The starting design was a nanobody set against small ribosomal subunit protein uS8c from Nephroselmis olivacea, touching it with all three CDR loops and part of the framework.

Target sequence: MIQDTIADMLTRIRNANAMRIYTVCMPMTSVAREIAVILETEGWIDSWKEASVNSLILRLKYRGAKQQPILTGLRRVSRSGCRVYVSAKEVPKVLGGMGTAIISTSKGIMTDREARNHRLGGEVICLIW

Starting design: EVQLVESGGGLVQPGGSLRLSCAASGRTFSINRMGWFRQAPGQEREFVALIIWSGGRTDYSDSAKGRFTISRDNAKNTVYLQMNSLKPEDTGVYFCAAALPGPEMKIYWGQGTQVTVSS

Modelled complex:
């Protein structure tokens, strides 16, 4: 469930950032939507919406005339064939807390901060900075 | 490169207030978020507050919530930390931090400013 769909989503975002494209489309899934919500809430993207024909659309953020991406780093951690799980105490901090880790827990997909607050471990999906 | 210079630290009595400043220079247009960390002797550097450059969203550690406020002045490329209701456990060196773009997760640090809360 989290496997190829998430890798595809992250690749599309990474490619769009490299090309300074503002709009990224991908298939809508419940997991992709939950990740989009986190990206928006944490300030990594401008917005997201569901489009017709079951598509998810993200609007990326850039800064200034040189179009510096707001989301500069995006690293998939847990992968098909090499899953990464952590206890609540092992939940990673990105840039000491300045970035975001997305964790898949028994209570849903959430940020590293939310996971620590709820004392939940889970699968480390990706790191964002 | 980016240079960060903190100021505003000092000695203050419990219950008092301080306002820290962090001036950023160099390639500042690359900065997408800034924050404050602190370190007591013999302790690890701990997160205090974060401000996201785009949109101005803020976040705080549990110990800082309700007492500290992070803010910015875009024109001066400066970030502030208003610290109210200071306690002795807030004592430490406060470091300004900036996150810059790149394939590696990298934080640029200031030199730090001492904050001492003591009677």
């Amino acid at each position: 469930m989290i496997q190829d769909t998430i890798a595809d989503m992250l690749t599309r975002i990474r490619n769009a950032n490299a090309m300074r494209i503002y709009t990224v489309c991908m298939p809508m899934t419940s997991v992709a939507r939950e990740i989009a919500v986190i990206l928006e809430t944490e300030g990594w993207i401008d917005s997201w919406k569901e489009a017709s024909v079951n598509s998810l659309i993200l609007r990326l953020k850039y800064r200034g005339a040189k179009q510096q991406p707001i989301l500069t780093g995006l690293r998939r951690v847990s992968r098909s064939g090499c899953r990464v799980y952590v206890s609540a105490k092992e939940v990673p901090k990105v840039l000491g807390g300045m970035g975001t880790a997305i964790i898949s827990t028994s209570k849903g997909i959430m940020t590293d901060r939310e996971a620590r607050n709820h004392r939940l471990g889970g699968e480390v999906i990706c790191l964002i900075w | 490169e980016v240079q960060l210079v903190e100021s505003g630290g000092g000695l203050v009595q419990p219950g008092g207030s301080l306002r820290l400043s962090c001036a950023a220079s160099g390639r500042t247009f690359s900065i997408n978020r800034m924050g404050w960390f602190r370190q007591a002797p013999g302790q690890e550097r701990e997160f205090v507050a974060l401000i996201i450059w785009s949109g101005g969203r803020t976040d705080y550690s549990d110990s800082a919530k309700g007492r500290f406020t992070i803010s910015r002045d875009n024109a001066k490329n400066t970030v502030y930390l208003q610290m109210n209701s200071l306690k002795p456990e807030d004592t430490g060196v406060y470091f300004c931090a900036a996150a810059l773009p790149g394939p590696e997760m990298k934080i640029y640090w200031g030199q730090g400013t001492q904050v001492t809360v003591s009677s």

Numbering runs sequentially along each chain, without an antibody scheme. Nothing here was measured: the structures were computed, and every effect on binding reflects how a prediction model rated the interface.

In CDR1, Arg33 lay against target Trp44 and Met98 and hydrogen-bonded to the backbones of Glu42 and Met98. Binder Phe37 and Leu50 also pressed on Met98. CDR2 reached target Thr41, Lys61, Arg63, Ile70 and Arg113, while CDR3 covered Thr72, Leu95 and Trp129.

Step 1 combined R33I and A98P, which were expected to hurt badly. Arg33 had made the bonds just described, while binder Ala98 in CDR3 had only grazed target Met98. The variant could not be placed with confidence, so its contacts were unknown. Losing the arginine's reach and hydrogen bonds was a plausible cause, but proline might also have distorted CDR3.

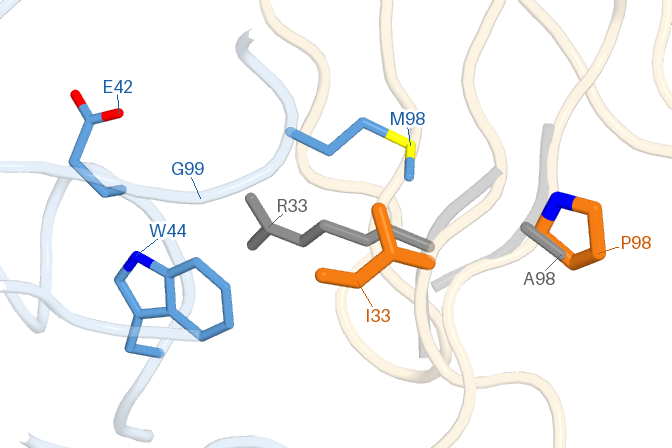
R33I and A98P near target Glu42, Trp44, Met98 and Gly99, with old side chains in gray, new ones in orange and target residues in blue. Dashes in these pictures mark polar contacts in a single prediction; the text goes by what most predictions agree on, which may be fewer bonds.

Step 2, D59Q, was level with the starting design by the score. Asp59 in CDR2 had formed a salt bridge with target Arg113, whereas glutamine hydrogen-bonded to both Arg113 and Glu42. A neutral amide can partner either charge, which may have made this an even trade. The starting design remained the running best.

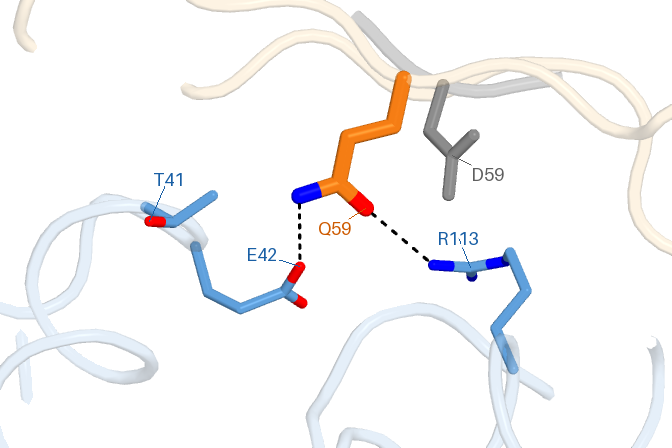
D59Q beside target Thr41, Glu42 and Arg113.

Step 3 paired S54T with D59N and was expected to make little difference. Ser54 in CDR2 had bonded to target Lys61 and touched Ile70, but threonine only brushed Lys61 and Arg63. Asn59 gave up the salt bridge and hardly met the target. Neither original interaction seemed essential, and the pair was not kept.

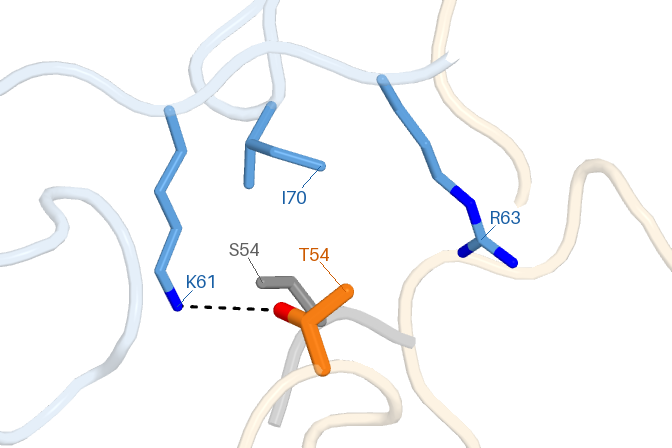
S54T with target Lys61, Arg63 and Ile70.

In step 4, F29I and A98V together left the score about where it was. Phe29 in CDR1 had skimmed target Arg63 and Gln68, and isoleucine made no lasting contact. Binder Val98, like alanine, only grazed target Met98. There had apparently been little to lose, and the running best stood.

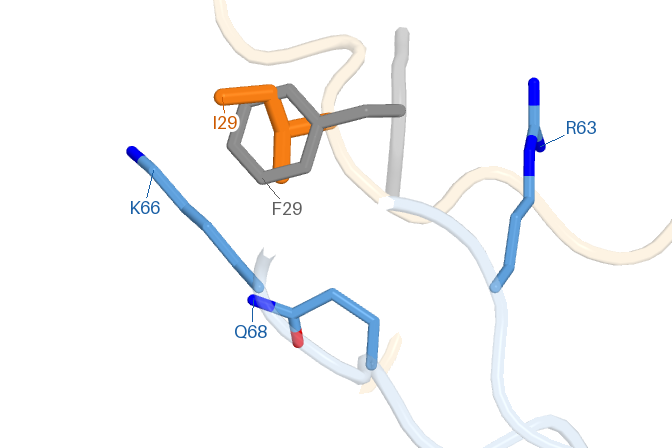
F29I near target Arg63, Lys66 and Gln68.

Step 5 tried F29W, which was expected neither to help nor to hurt. The larger ring rested on target Arg63, Gly64 and Gln68, and its backbone bonded to Arg63. Binder Gly102 also gained a backbone bond to target Thr72. The added contact brought no predicted benefit, and the replacement was dropped.

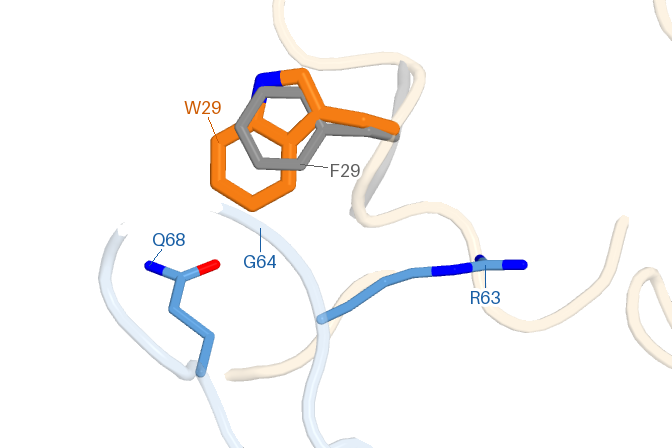
F29W with target Arg63, Gly64 and Gln68, the old binder laid onto the new pose.

Step 6, P101N, was superior by the score and became the running best. Pro101 in CDR3 had leaned on target Thr72. Asparagine kept that contact and added a hydrogen bond to Gln68. Binder Gly102 gained a backbone bond to Thr72 and Met105 reached target Val94, though Asp59 packed less against Arg113. Unlike proline, asparagine can donate hydrogen bonds and leaves the backbone freer, which may have let the loop settle.

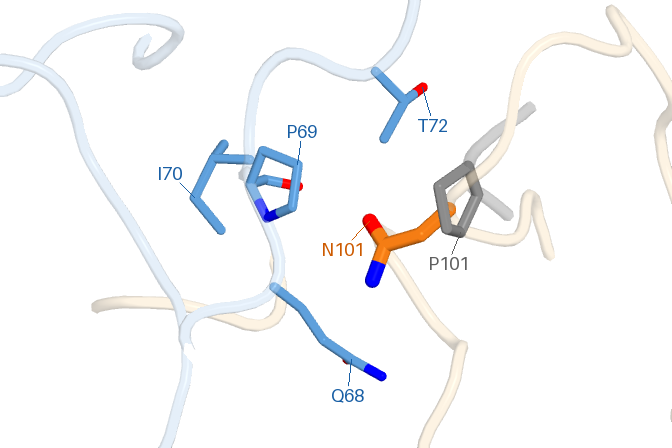
P101N among target Gln68, Pro69, Ile70 and Thr72.

Step 7, R33K, was far inferior by the score and was discarded. Lysine preserved the positive charge, the packing on target Met98 and the bond to its backbone, but lost Trp44. Binder Asn32 and Ser54 also let go of target Ile70, and Trp53 of Arg63. Charge alone seemed insufficient, perhaps because arginine's flat guanidinium group suits an aromatic neighbor better.

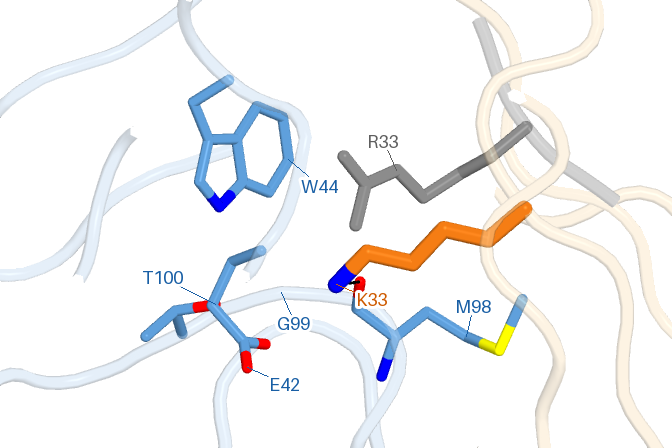
R33K beside target Glu42, Trp44, Met98, Gly99 and Thr100.

Step 8 brought I31D and I107V, a pair expected to hurt. In CDR1, Asp31 traded a backbone bond to target Arg63 for a salt bridge with it and contact with Ile70. In CDR3, the shorter Val107 still touched target Leu95 and Met98. Binder Arg33 and Ile52 engaged target Glu42, but Trp53, Ser54 and Arg57 lost interactions. The new salt bridges may not have offset that CDR2 shift. Neither replacement could be blamed alone, and neither was kept.

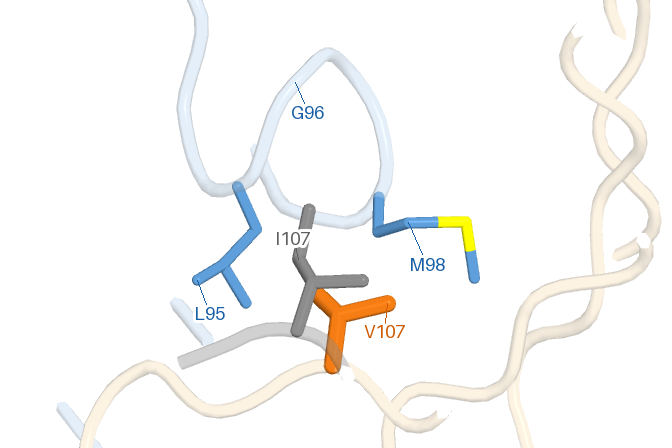
I107V against target Leu95, Gly96 and Met98.

Step 9, D59F, roughly tied with the running best and was set aside. Asp59 had paired with target Arg113 while sitting near the like charge of Glu42. Phenylalanine removed both effects and lay against Glu42, while binder Ile107 slipped off target Met98. Attraction and repulsion may have nearly cancelled here, consistent with the earlier tolerance of amides.

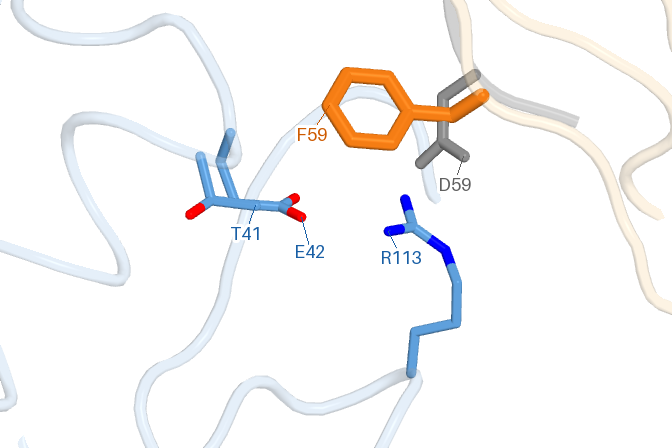
D59F near target Thr41, Glu42 and Arg113.

Step 10, R33H, was expected to hurt severely and was not adopted. Histidine retained target Trp44 but lost both the packing and the backbone bond at Met98, the reverse of lysine. Binder Pro103 lost its backbone bond to target Trp129, and new contacts from Phe29, Asn32 and Asp59 did not compensate. Of the residues tried, apparently only arginine could hold Trp44 and Met98 together.

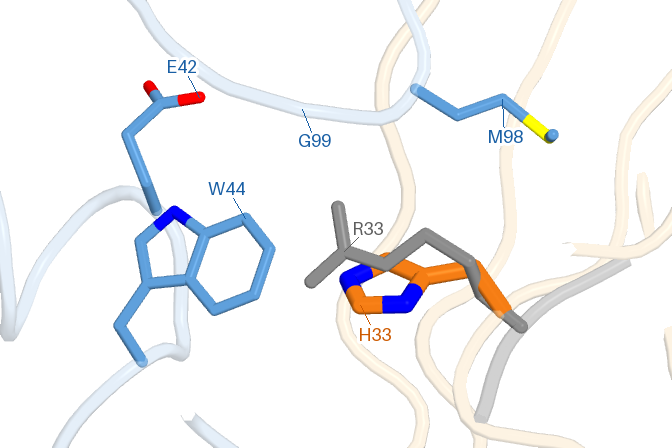
R33H with target Glu42, Trp44, Met98 and Gly99.

With G35S in step 11, the score hardly moved. Gly35 in CDR1 had scarcely reached target Met98, while serine packed against it, as did binder Ala99. Binder Met105 lost target Val94. There seemed to be room for a small side chain but no net reward, so glycine stayed.

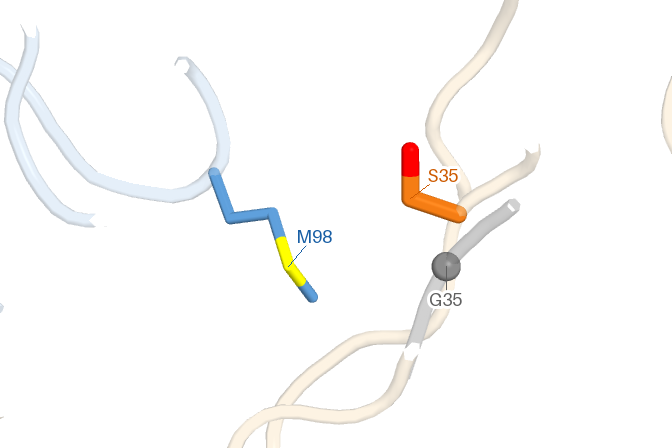
G35S next to target Met98.

Step 12 joined N32F and P103L, and the result was inferior by the score. Phe32 in CDR1 lay on target Trp44 and Trp129 but could not make asparagine's bond to the Ile70 backbone. Leu103 in CDR3 lost proline's backbone bond to Trp129 and found no stable contact. Binder Arg33 gained a bond to target Glu42, while Ala97 and Ile107 left Met98. Aromatic packing seemed not to repay these losses, though the replacements were not separated. Both were dropped.

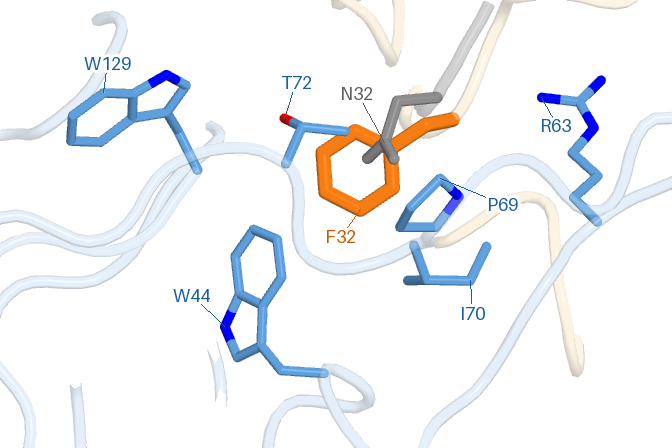
N32F among target Trp44, Arg63, Pro69, Ile70, Thr72 and Trp129.

Step 13, G102E, was expected to help greatly and became the running best. Glutamate made the same backbone bond to target Thr72 as glycine had, with no new side-chain partner. Binder Arg33 regained its bond to the target's Glu42 backbone, while Asn101 lost its bond to Gln68, and Trp53 and Ser54 lost packing. These contacts did not explain so large a gain. Replacing a flexible glycine might have steadied CDR3.

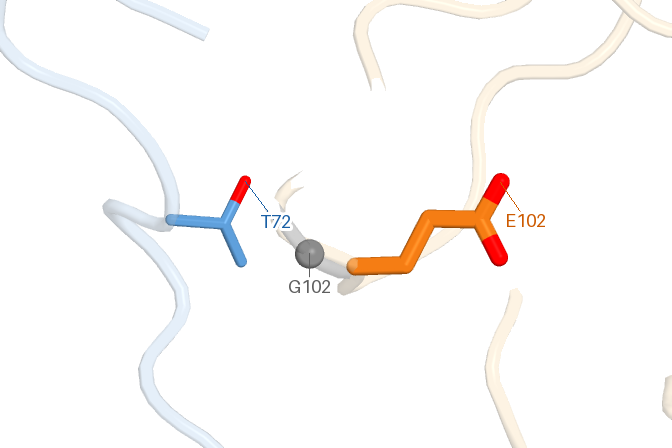
G102E beside target Thr72.

Step 14 made S54N and G55N, which together were superior by the score and were carried forward. By then Ser54 only brushed target Lys61, and Gly55 had no steady partner. Asn54 nestled against target Gly43 and bonded to its backbone, while Asn55 lightly touched the stretch from Glu40 to Gly43. Binder Asn101 gained packing and a backbone bond with target Gln68. Amides suit exposed backbone, which may explain the gain, but neither replacement was tested alone.

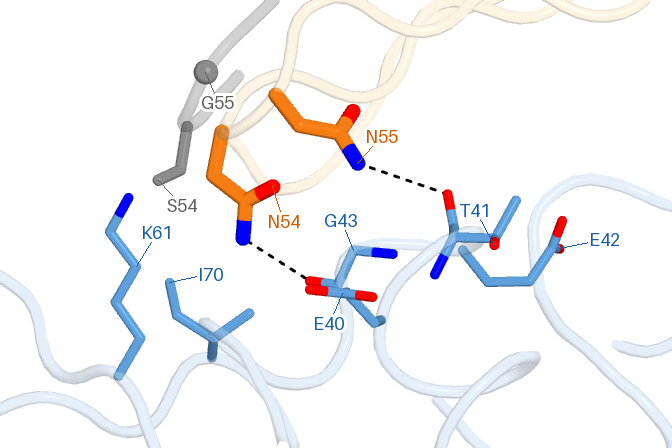
S54N and G55N near target Glu40, Thr41, Glu42, Gly43, Lys61 and Ile70.

Step 15, G56D, was expected to leave binding much the same and was not kept. Neither glycine nor aspartate at this CDR2 position held the target. Binder Asn54 gained a bond to target Lys61 and Asn55 one to the Glu40 backbone, without moving the outcome.

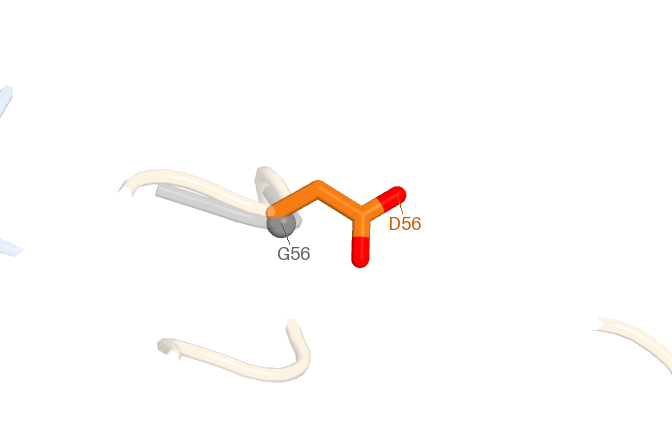
G56D, with no target residue close enough to be drawn.

The best design overall carried S54N, G55N, P101N and G102E. It was far superior to the start by the score, and its interface was predicted with confidence.

Final design: EVQLVESGGGLVQPGGSLRLSCAASGRTFSINRMGWFRQAPGQEREFVALIIWNNGRTDYSDSAKGRFTISRDNAKNTVYLQMNSLKPEDTGVYFCAAALNEPEMKIYWGQGTQVTVSS

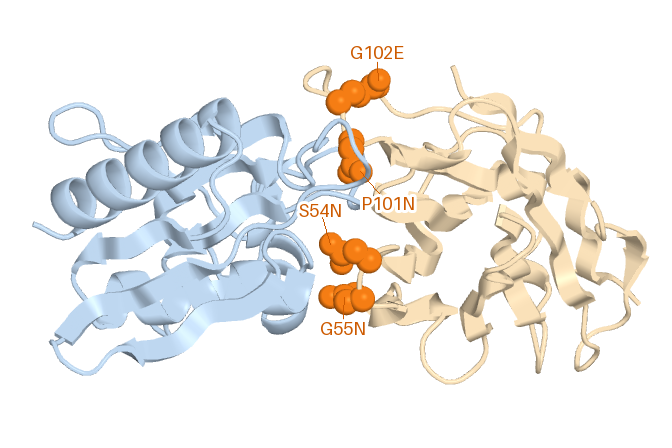
The whole final complex, with the target in pale blue, the binder in pale orange and the side chains that differ from the start as orange spheres.

For this target, the predictions favored arginine at binder position 33, spanning target Trp44 and Met98 and bonding to the Glu42 and Met98 backbones. Around it, binder Phe37, Leu50, Ala97, Met105 and Ile107 formed a nonpolar cover over target Val94, Leu95, Gly96 and Met98, though these were mostly untested. In CDR3, the predictions preferred asparagine at 101 beside target Gln68 and glutamate at 102 beside Thr72. In CDR2, they preferred the asparagine pair at 54 and 55, facing target Gly43 and its neighbors.

Binder positions 29, 35, 56 and 59 tolerated the replacements tried but offered no predicted gain. The predictions argued most strongly against replacing Arg33, even with lysine. They also disfavored I31D with I107V and N32F with P103L, so extra salt bridges or aromatic bulk looked like poor trades when they cost existing hydrogen bonds to the target's backbone.